Mutational analysis of a minibinder against YceD

The target is the large ribosomal RNA subunit accumulation protein YceD from Methylothermaceae, or possibly one domain of it.

Target sequence: MRLPELIDPLQCVAKGRRWVGRLPLARLPRLVGMITNPDEVVTVDLRFERRDRVAAVTGFVRGELEVICQRCLAPLRIAVDSPVSLGVVTSIEEGDRLPEAFEPLLLEEDRIPFSDIVEDELILAIPDIPKHAHCQPAKTCSADAGVEEAVAADDPFAALARLKTKQDRQRG

Starting minibinder sequence: GYVRFKLLGFNIELDKDFDFRNVKAYDLDKDEYIHFKFKKDKNKVKLIIISYKDGEFVSEEELPPREARKILRIFLKYRRKLLR

Here is the predicted structure of the unmutated complex.
Amino acid sequence: MRLPELIDPLQCVAKGRRWVGRLPLARLPRLVGMITNPDEVVTVDLRFERRDRVAAVTGFVRGELEVICQRCLAPLRIAVDSPVSLGVVTSIEEGDRLPEAFEPLLLEEDRIPFSDIVEDELILAIPDIPKHAHCQPAKTCSADAGVEEAVAADDPFAALARLKTKQDRQRG
Amino acid sequence: GYVRFKLLGFNIELDKDFDFRNVKAYDLDKDEYIHFKFKKDKNKVKLIIISYKDGEFVSEEELPPREARKILRIFLKYRRKLLR
């Protein structure tokens, strides 16, 4: 059915609002650049209610994402079945005081796009390095060997060292 | 584009082009460079926080998945702000 475009989460909590519906992936601007199936939809069921002194958003996001496998560069499907358990907060300090069951939904404005909540859950569901369980690297022999040795991409020192080495090329 | 906020005792400044999974930030108070590395497989995420001063390693801290996921949501919030 129709999902709202903009919501006031605290007002939704006060009114006990609930939305159940389908959301096209193409309407998710931060996600659409990360996926290859924007014409598909996800199922959303989100309830805004007070739980124990928490202005809570609870429910689920379900669907499938298609991303590019980082080994073979072919499409990879990711099944998403994400439970939602958020506490609406207006500061990071308030978020730190949330009960263990809740993660923060930080507001700096009274109203946010409803899709922001759904989009966050979908982005969080994507693995850091998405890969098929069994596939072959897309590139051929020598490049693949060098890439394996550069697997320390999470190391900021390695990235900084490479910048110093490449400095001569860019200045020349 | 920059966004500024306080997180985990850091007074953070982020460039508009930051990668939410590997956040490079600057602490305006301590003049330190802070790397937030999120290692995510399926639904688990860990956070490694590495601090540098004047190009030298200062410290490294690891946060468990529940804490890491909370912090990742804050970065996603500010990523949205920079896109608008």
């Amino acid at each position: 059915m129709r999902l709202p475009e903009l919501i006031d989460p605290l007002q939704c909590v006060a009114k006990g609002r609930r939305w159940v519906g389908r959301l096209p992936l193409a309407r998710l601007p931060r996600l659409v650049g990360m996926i290859t199936n924007p014409d598909e939809v996800v199922t959303v069921d989100l309830r805004f209610e007070r739980r124990d002194r928490v202005a809570a958003v609870t429910g689920f996001v379900r669907g499938e994402l298609e991303v590019i496998c980082q080994r073979c560069l072919a499409p990879l499907r990711i099944a998403v079945d994400s439970p939602v358990s958020l506490g609406v907060v207006t500061s990071i300090e308030e978020g730190d005081r949330l009960p263990e069951a809740f993660e923060p939904l930080l507001l700096e404005e009274d109203r946010i796009p409803f899709s922001d909540i759904v989009e966050d859950e979908l982005i969080l569901a994507i693995p850091d390095i998405p890969k098929h369980a069994h596939c072959q690297p897309a590139k051929t022999c020598s490049a693949d060997a060098g890439v394996e040795e550069a697997v320390a991409a999470d190391d900021p020192f390695a990235a900084l060292a490479r910048l110093k080495t490449k400095q001569d090329r860019q200045r020349g | 584009g920059y966004v500024r906020f306080k997180l985990l005792g850091f007074n953070i400044e982020l460039d508009k082009d930051f990668d939410f999974r590997n956040v490079k930030a600057y602490d305006l108070d301590k003049d330190e460079y802070i790397h937030f590395k999120f290692k995510k497989d399926k639904n688990k995420v860990k956070l490694i926080i590495i601090s540098y001063k004047d190009g030298e390693f200062v410290s490294e801290e690891e946060l468990p998945p529940r804490e890491a996921r909370k912090i990742l949501r804050i970065f996603l919030k500010y990523r949205r702000k920079l896109l608008r």

All structures and effects described here are computed, not measured, and each mutant is judged by its predicted interface with the target.

Predicted affinity for the target after R73A, in the binder's helix, is greatly reduced. In the starting design, R73 lies against target L86, E103 and L124 and forms salt bridges with E103 and E121. Alanine has neither the reach nor the charge for this, and the mutant cannot be placed on the target with confidence. Arginine probably suits the site because its stem covers hydrophobic residues while its tip meets acidic ones. The starting sequence remains the working design.

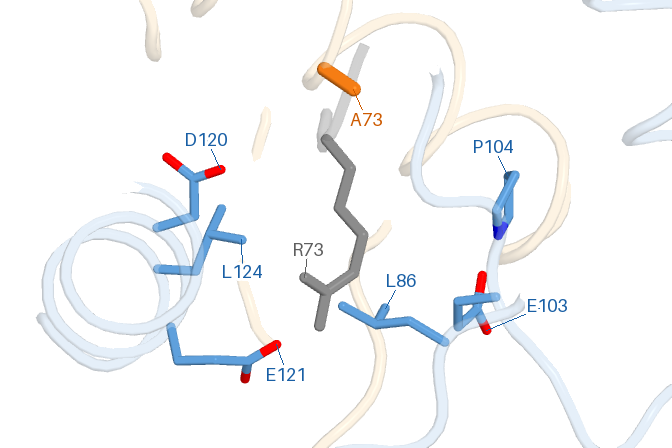
R73A beside target L86, E103, P104, D120, E121 and L124, with the old side chain in gray, the new one in orange and target residues in blue. Dashes in these pictures mark polar contacts in a single prediction; the text goes by what most predictions agree on, which may be fewer bonds.

Given K70I, Y78R and R80Q, all in the helix, modelled binding drops sharply. Originally, K70 rests on target P104, Y78 contacts L106 and hydrogen bonds to E108, and R80 pairs with D116 and D120. The mutations remove an aromatic ring and the charge facing those aspartates, but the resulting pose is too uncertain to show which change matters most.

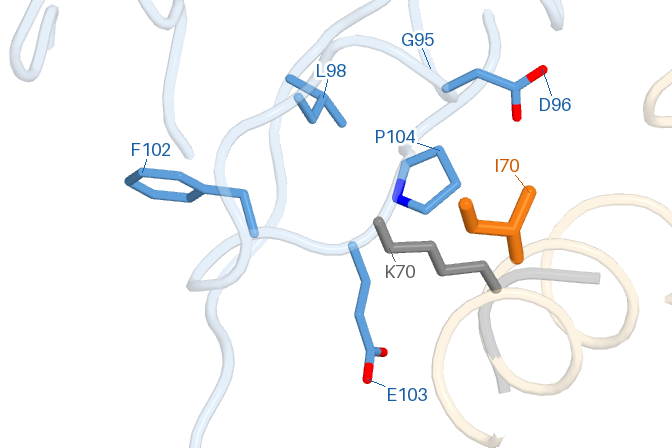
K70I, overlaid on the earlier pose, near target D96, E103 and P104.

The computed interface for F38N, in the fourth strand, is likely better than that of the working design. F38 only grazes target D128, and the smaller, polar asparagine makes no lasting contact. The binder shifts and its Y26 meets target R169, so the benefit may be indirect. F38N is carried forward.

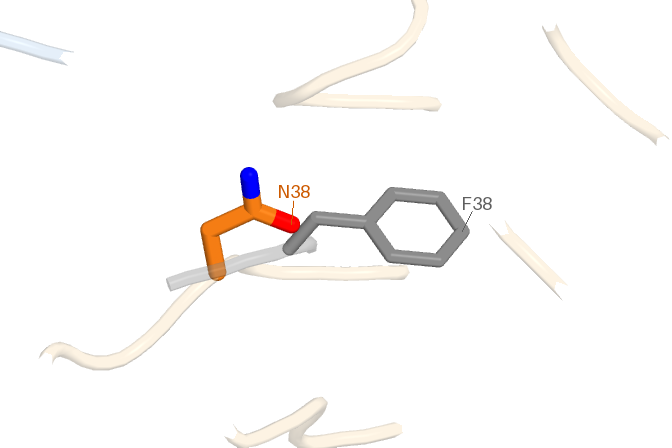
F38N, with no target residue near enough to be drawn.

It seems that the helix mutations R66K, K70R and R80K together are unfavorable to predicted binding. K66 still touches target E100, but its salt bridge moves from E100 to E103. R70 keeps the contact with P104 and adds a salt bridge to D96 and a hydrogen bond to the G95 backbone. K80 retains D116 but loses D120 and a backbone hydrogen bond to target R30, while binder R69 and L76 come away from target L124. Every charge is conserved, which suggests that side-chain shape also matters: arginine's broad tip spans neighboring carboxylates more readily than lysine's.

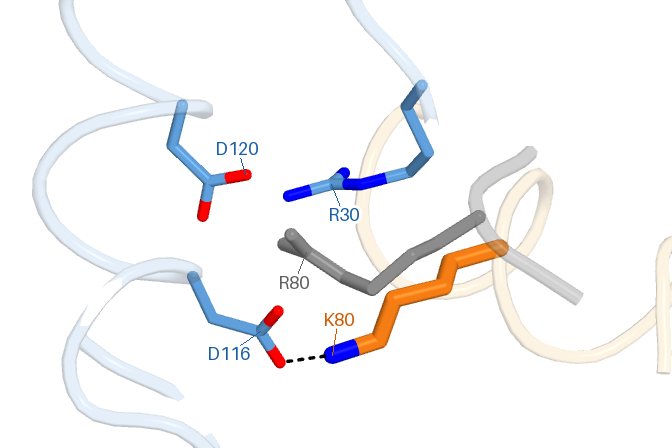
R80K beside target R30, D116 and D120.

The K6N, R66A, R73P mutant is rejected, as it is expected to bind far worse. K6, in the first strand, has only a marginal contact with target I92, but the helix arginines supply salt bridges to E100, E103 and E121. None of the replacements holds on to the target, and the binder adopts a different pose. Proline may also distort the helix, although the earlier alanine mutant suggests that losing the R73 side chain is damaging enough.

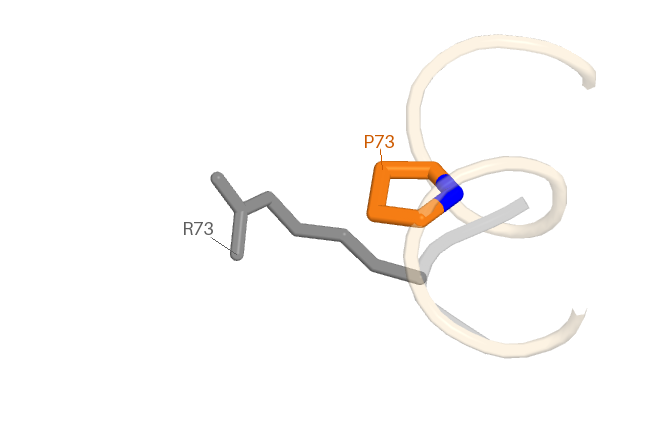
R73P, with the old binder overlaid on the new pose and no target residue in range.

With F18P introduced into a binder loop, predicted affinity falls. Neither residue engages the target steadily. Binder K40 gains a contact with target P127, and binder R69 loses one with L124. These changes do not clearly explain the decline, which may come from proline constraining the loop.

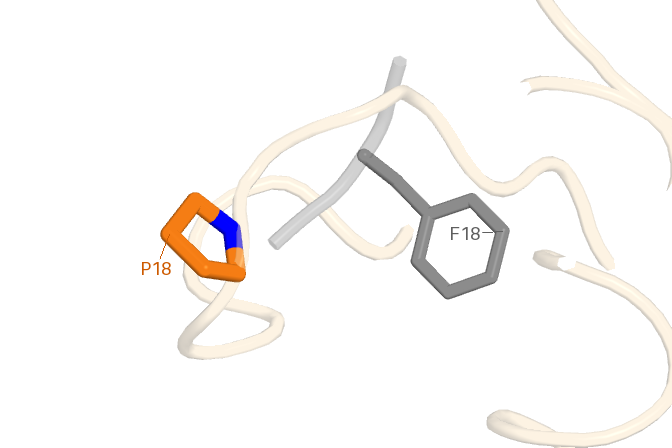
F18P, with the old binder overlaid on the new pose and no target residue nearby.

After Y2H, L7D and L28T, expected affinity is much reduced. Positions 2 and 28 lie in loops and have no stable target contact before or after. L7, in the first strand, sits against target I92, and aspartate stays there, putting a charge against a hydrophobic side chain. Binder R21 also loses its hydrogen bond to the target I123 backbone, R69 leaves L124, and Y78 leaves L106. The mismatch at I92 is a plausible cause, though it is not tested alone here.

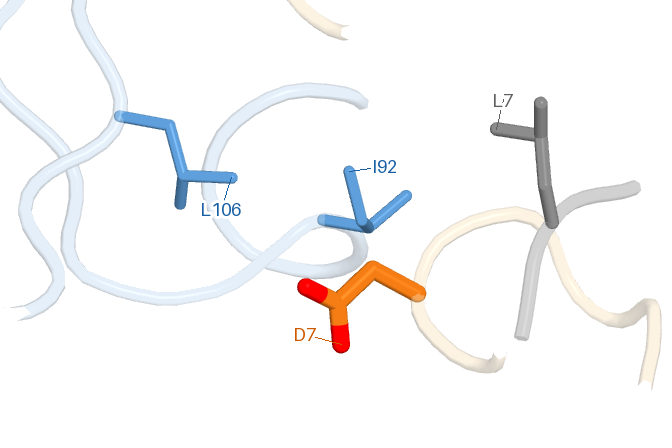
L7D near target I92 and L106, with the old binder overlaid on the new pose.

Given L7H alone, computed binding drops. Histidine keeps leucine's contact with target I92 and adds a hydrogen bond to D96. However, the pose shifts, separating binder Y26, R69 and Y78 from target R169, L124 and L106, respectively. The added bond apparently does not repay the lost packing, and leucine seems the better partner for I92.

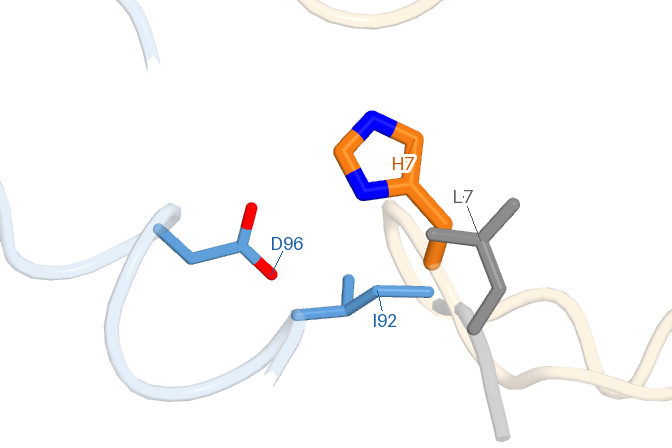
L7H beside target I92 and D96.

The modelled interface for F18P with R66K is likely worse than that of the working design. P18 merely brushes target M34. K66 still lies on target E100, but has a hydrogen bond to its backbone in place of arginine's salt bridge. As the binder moves, its R21 loses hydrogen bonds to the target backbone at I123 and I126, and its R69 loses L124. Since F18P is unfavorable alone, the loss cannot be assigned to the lysine.

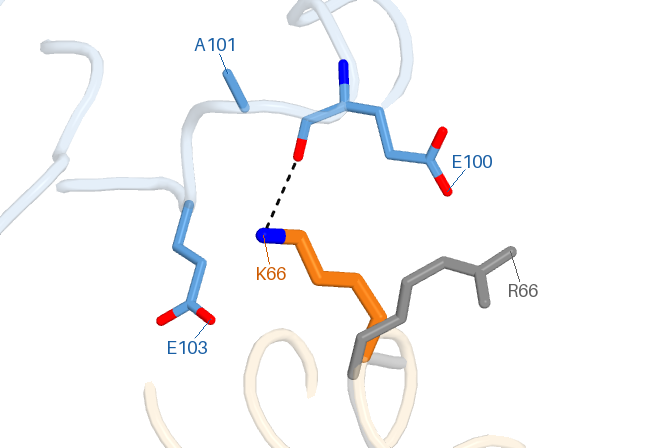
R66K beside target E100, A101 and E103.

It seems that I50Y and K77H, placed together in the working design, are favorable to predicted binding. Position 50, in the fifth strand, has no persistent target contact as either residue. In the helix, K77 lies against target L106 and E108; histidine preserves this packing and adds hydrogen bonds to the L106 backbone and to E108. Its compact ring, able to donate and accept hydrogen bonds, may suit this strand edge better than a flexible lysine. The shifted pose also gives binder K40 a backbone hydrogen bond with target D128, while contacts of binder Y26, R69 and L83 lapse. Neither mutation is isolated, and both are carried forward.

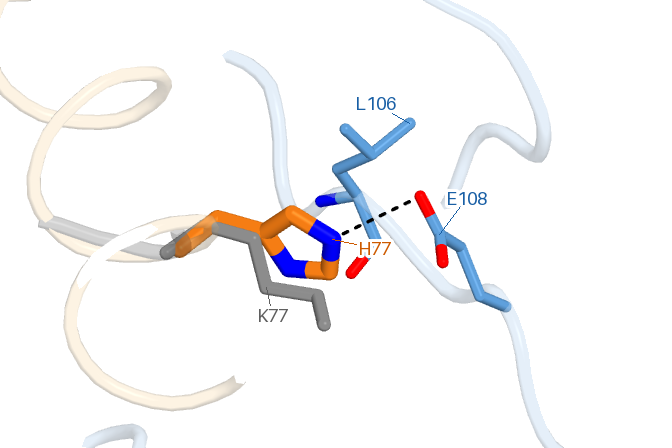
K77H beside target L106 and E108.

The F18P, K39A, R66K mutant is set aside, with much weaker binding predicted. P18 makes no steady contact, and position 39, in the fourth strand, only skims target D128 as either residue. In the working design, R66 now hydrogen bonds to the target backbone at P99, E100 and F102, whereas lysine, with fewer donor groups, keeps only the packing on E100. The pose shifts, and binder R21 and K40 lose hydrogen bonds to target I123, I126 and D128. Binder L76 and L83 gain contacts with target R30, apparently without making up the difference.

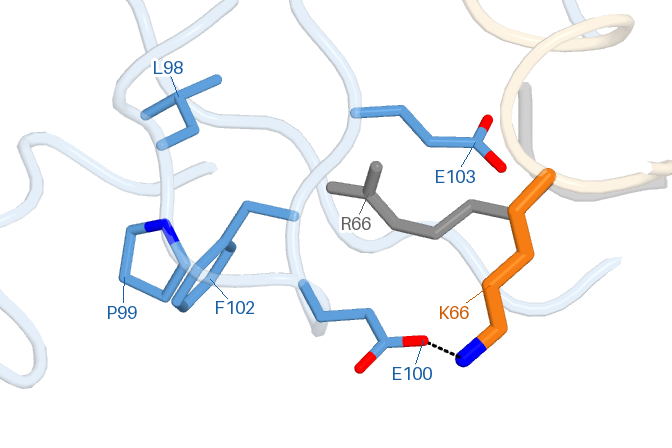
R66K beside the target loop around P99, E100 and F102.

With Y78L introduced into the helix, modelled affinity falls. Tyrosine rests on target L106, but leucine has no lasting contact. The binder shifts, its F5 leaving target I92 and its Y26 regaining R169. Hydrophobicity alone seems insufficient here, and the reach of the aromatic ring is probably needed.

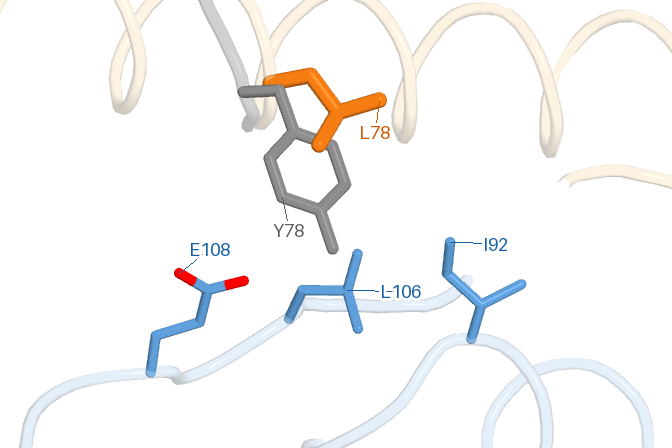
Y78L near target I92, L106 and E108.

Computed affinity after A25K, Y26F and I34L is greatly reduced. These positions, in the third and fourth strands, have no stable target contacts in the working design, and only K25 gains one, with target L160. In the shifted pose, binder R21 loses its hydrogen bonds to the target backbone at I123 and I126 and its contact with D128. Changes in the sheet may thus disturb a loop that helps anchor the binder, though the responsible mutation is unknown.

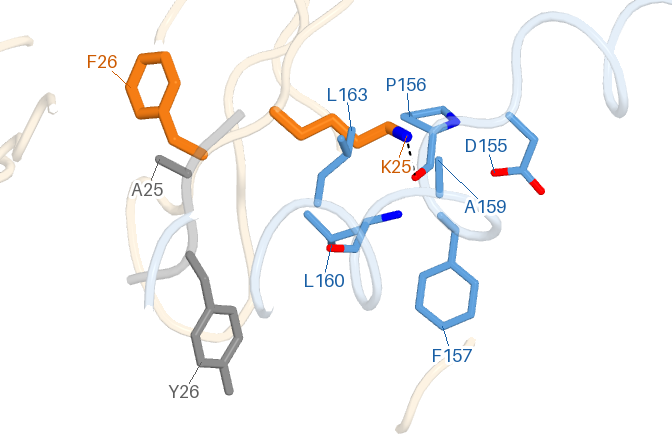
A25K and Y26F near target P156, F157 and L160, with the old binder overlaid on the new pose.

Given F18P and H35L, expected binding drops. Neither the loop position nor position 35, in the fourth strand, holds the target before or after mutation. The binder shifts so that its K40 gains contacts with target L124, I126 and D128, while F5 leaves I92 and both F20 and R21 leave I123. F18P alone could account for the decline, so the effect of H35L is unresolved.

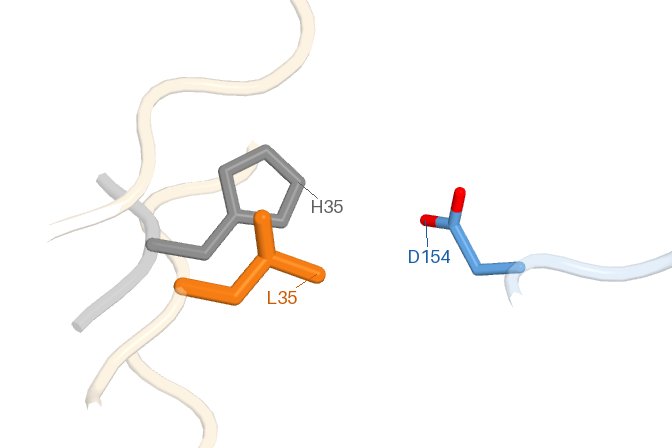
H35L near target D154.

The predicted interface for F20P, K24L and A25T is likely better than that of the working design. In the loop, proline gives up the packing of F20 on target I123. In the third strand, L24 lightly touches target P156 and F157, a nonpolar patch that should suit leucine better than lysine, while T25 makes no steady contact. Elsewhere, binder L7 regains target I92 and K40 settles against L124 and I126, although R21 loses its bond to I123, R69 its salt bridge to E121, and L76 its contact with L124. The gain may reflect this redistribution and cannot be credited to a single mutation. All three enter the working design.

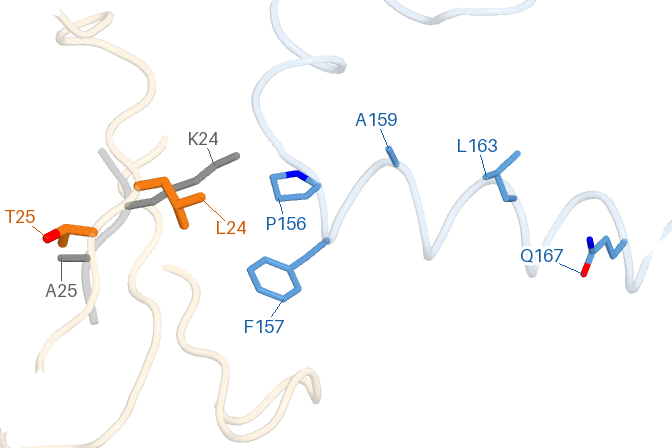
K24L and A25T near target P156, F157, A159, L163 and Q167.

It seems that N38V with Y78N is strongly unfavorable to modelled binding. Position 38 remains at the fringe of target D128. Y78, by contrast, lies on target L106 and hydrogen bonds to E108, and the short asparagine does neither. The pose shifts, with binder L7 losing I92 and L76 regaining L124. The result agrees with Y78L in pointing to a need for the ring, though N38V may contribute.

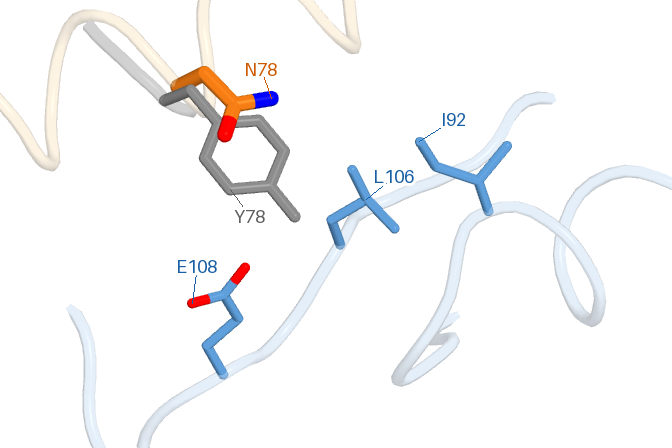
Y78N near target I92, L106 and E108.

The L7V mutant is not kept, since it is predicted to bind worse. Valine is hydrophobic but shorter than leucine, and it no longer stays against target I92. Binder K40 loses its contact with L124 and a backbone hydrogen bond with D128, while binder R21 and L24 gain contacts at target I126, P127 and L160. Taken with the aspartate and histidine mutants, this suggests that position 7 needs both length and nonpolar character.

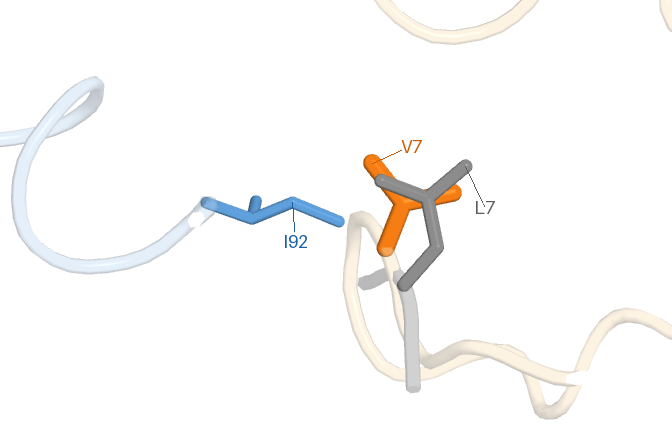
L7V beside target I92.

With H77R introduced, computed affinity falls steeply. Histidine packs against target L106 and E108 and bonds to the L106 backbone. Arginine abandons that site for salt bridges with D116 and D120, which brings it near the like charge of target R30. The binder moves, and its R21 loses I126 and D128 while K40 loses A125, although I74 and L76 gain contacts. The new salt bridges seem a poor exchange, perhaps because those aspartates already pair with binder R80 in the working design.

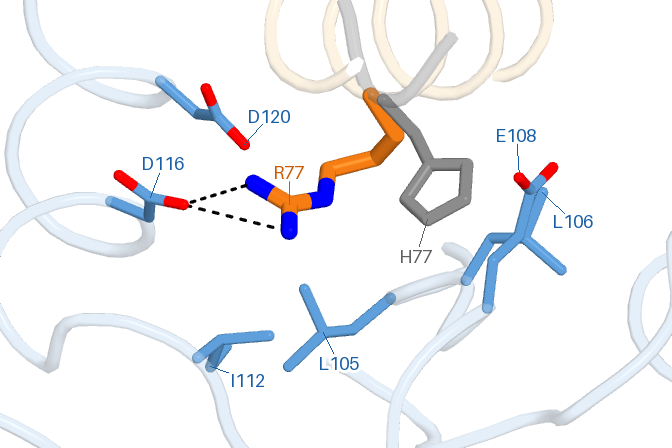
H77R among target L106, E108, D116 and D120.

The best design overall carries F20P, K24L, A25T, F38N, I50Y and K77H. Its modelled interface is confident, and it is predicted to bind far better than the starting design.

Final sequence: GYVRFKLLGFNIELDKDFDPRNVLTYDLDKDEYIHFKNKKDKNKVKLIIYSYKDGEFVSEEELPPREARKILRIFLHYRRKLLR

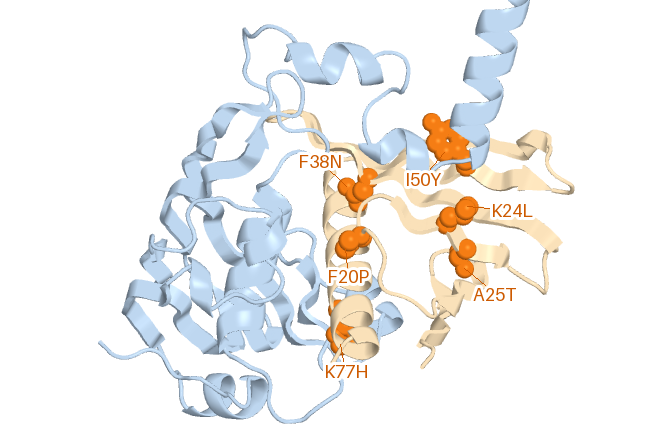
The final complex, with the target in pale blue, the binder in pale orange and the mutated side chains as orange spheres.

Against this target, the predictions favor a basic helix that meets acidic residues while covering the hydrophobic ones between them. Binder R73 has the clearest support, joining target E103 and E121 while lying on L86 and L124. Arginine also appears preferable at binder position 66, by the target's P99 to F102 backbone, and at 80, by D116 and D120, although neither is tested alone. Binder R69, K70 and K81 add salt bridges to target E103, D96 and E108. At the target's L106 and E108, the models favor a compact hydrogen-bonding histidine at binder position 77 and a tyrosine at 78.

Nonpolar packing comes from binder L7 and I74 on target I92, L72 and L76 around I123 and L124, and Y33 and Y52 on F157. Binder R21 and K40 hold the target segment from L124 to D128, partly through backbone hydrogen bonds. The predictions disfavor shortening the side chains at binder positions 73 and 78, a polar or smaller residue at 7, proline at 18 and arginine at 77. They also caution against adding a hydrogen bond or salt bridge at the cost of established packing.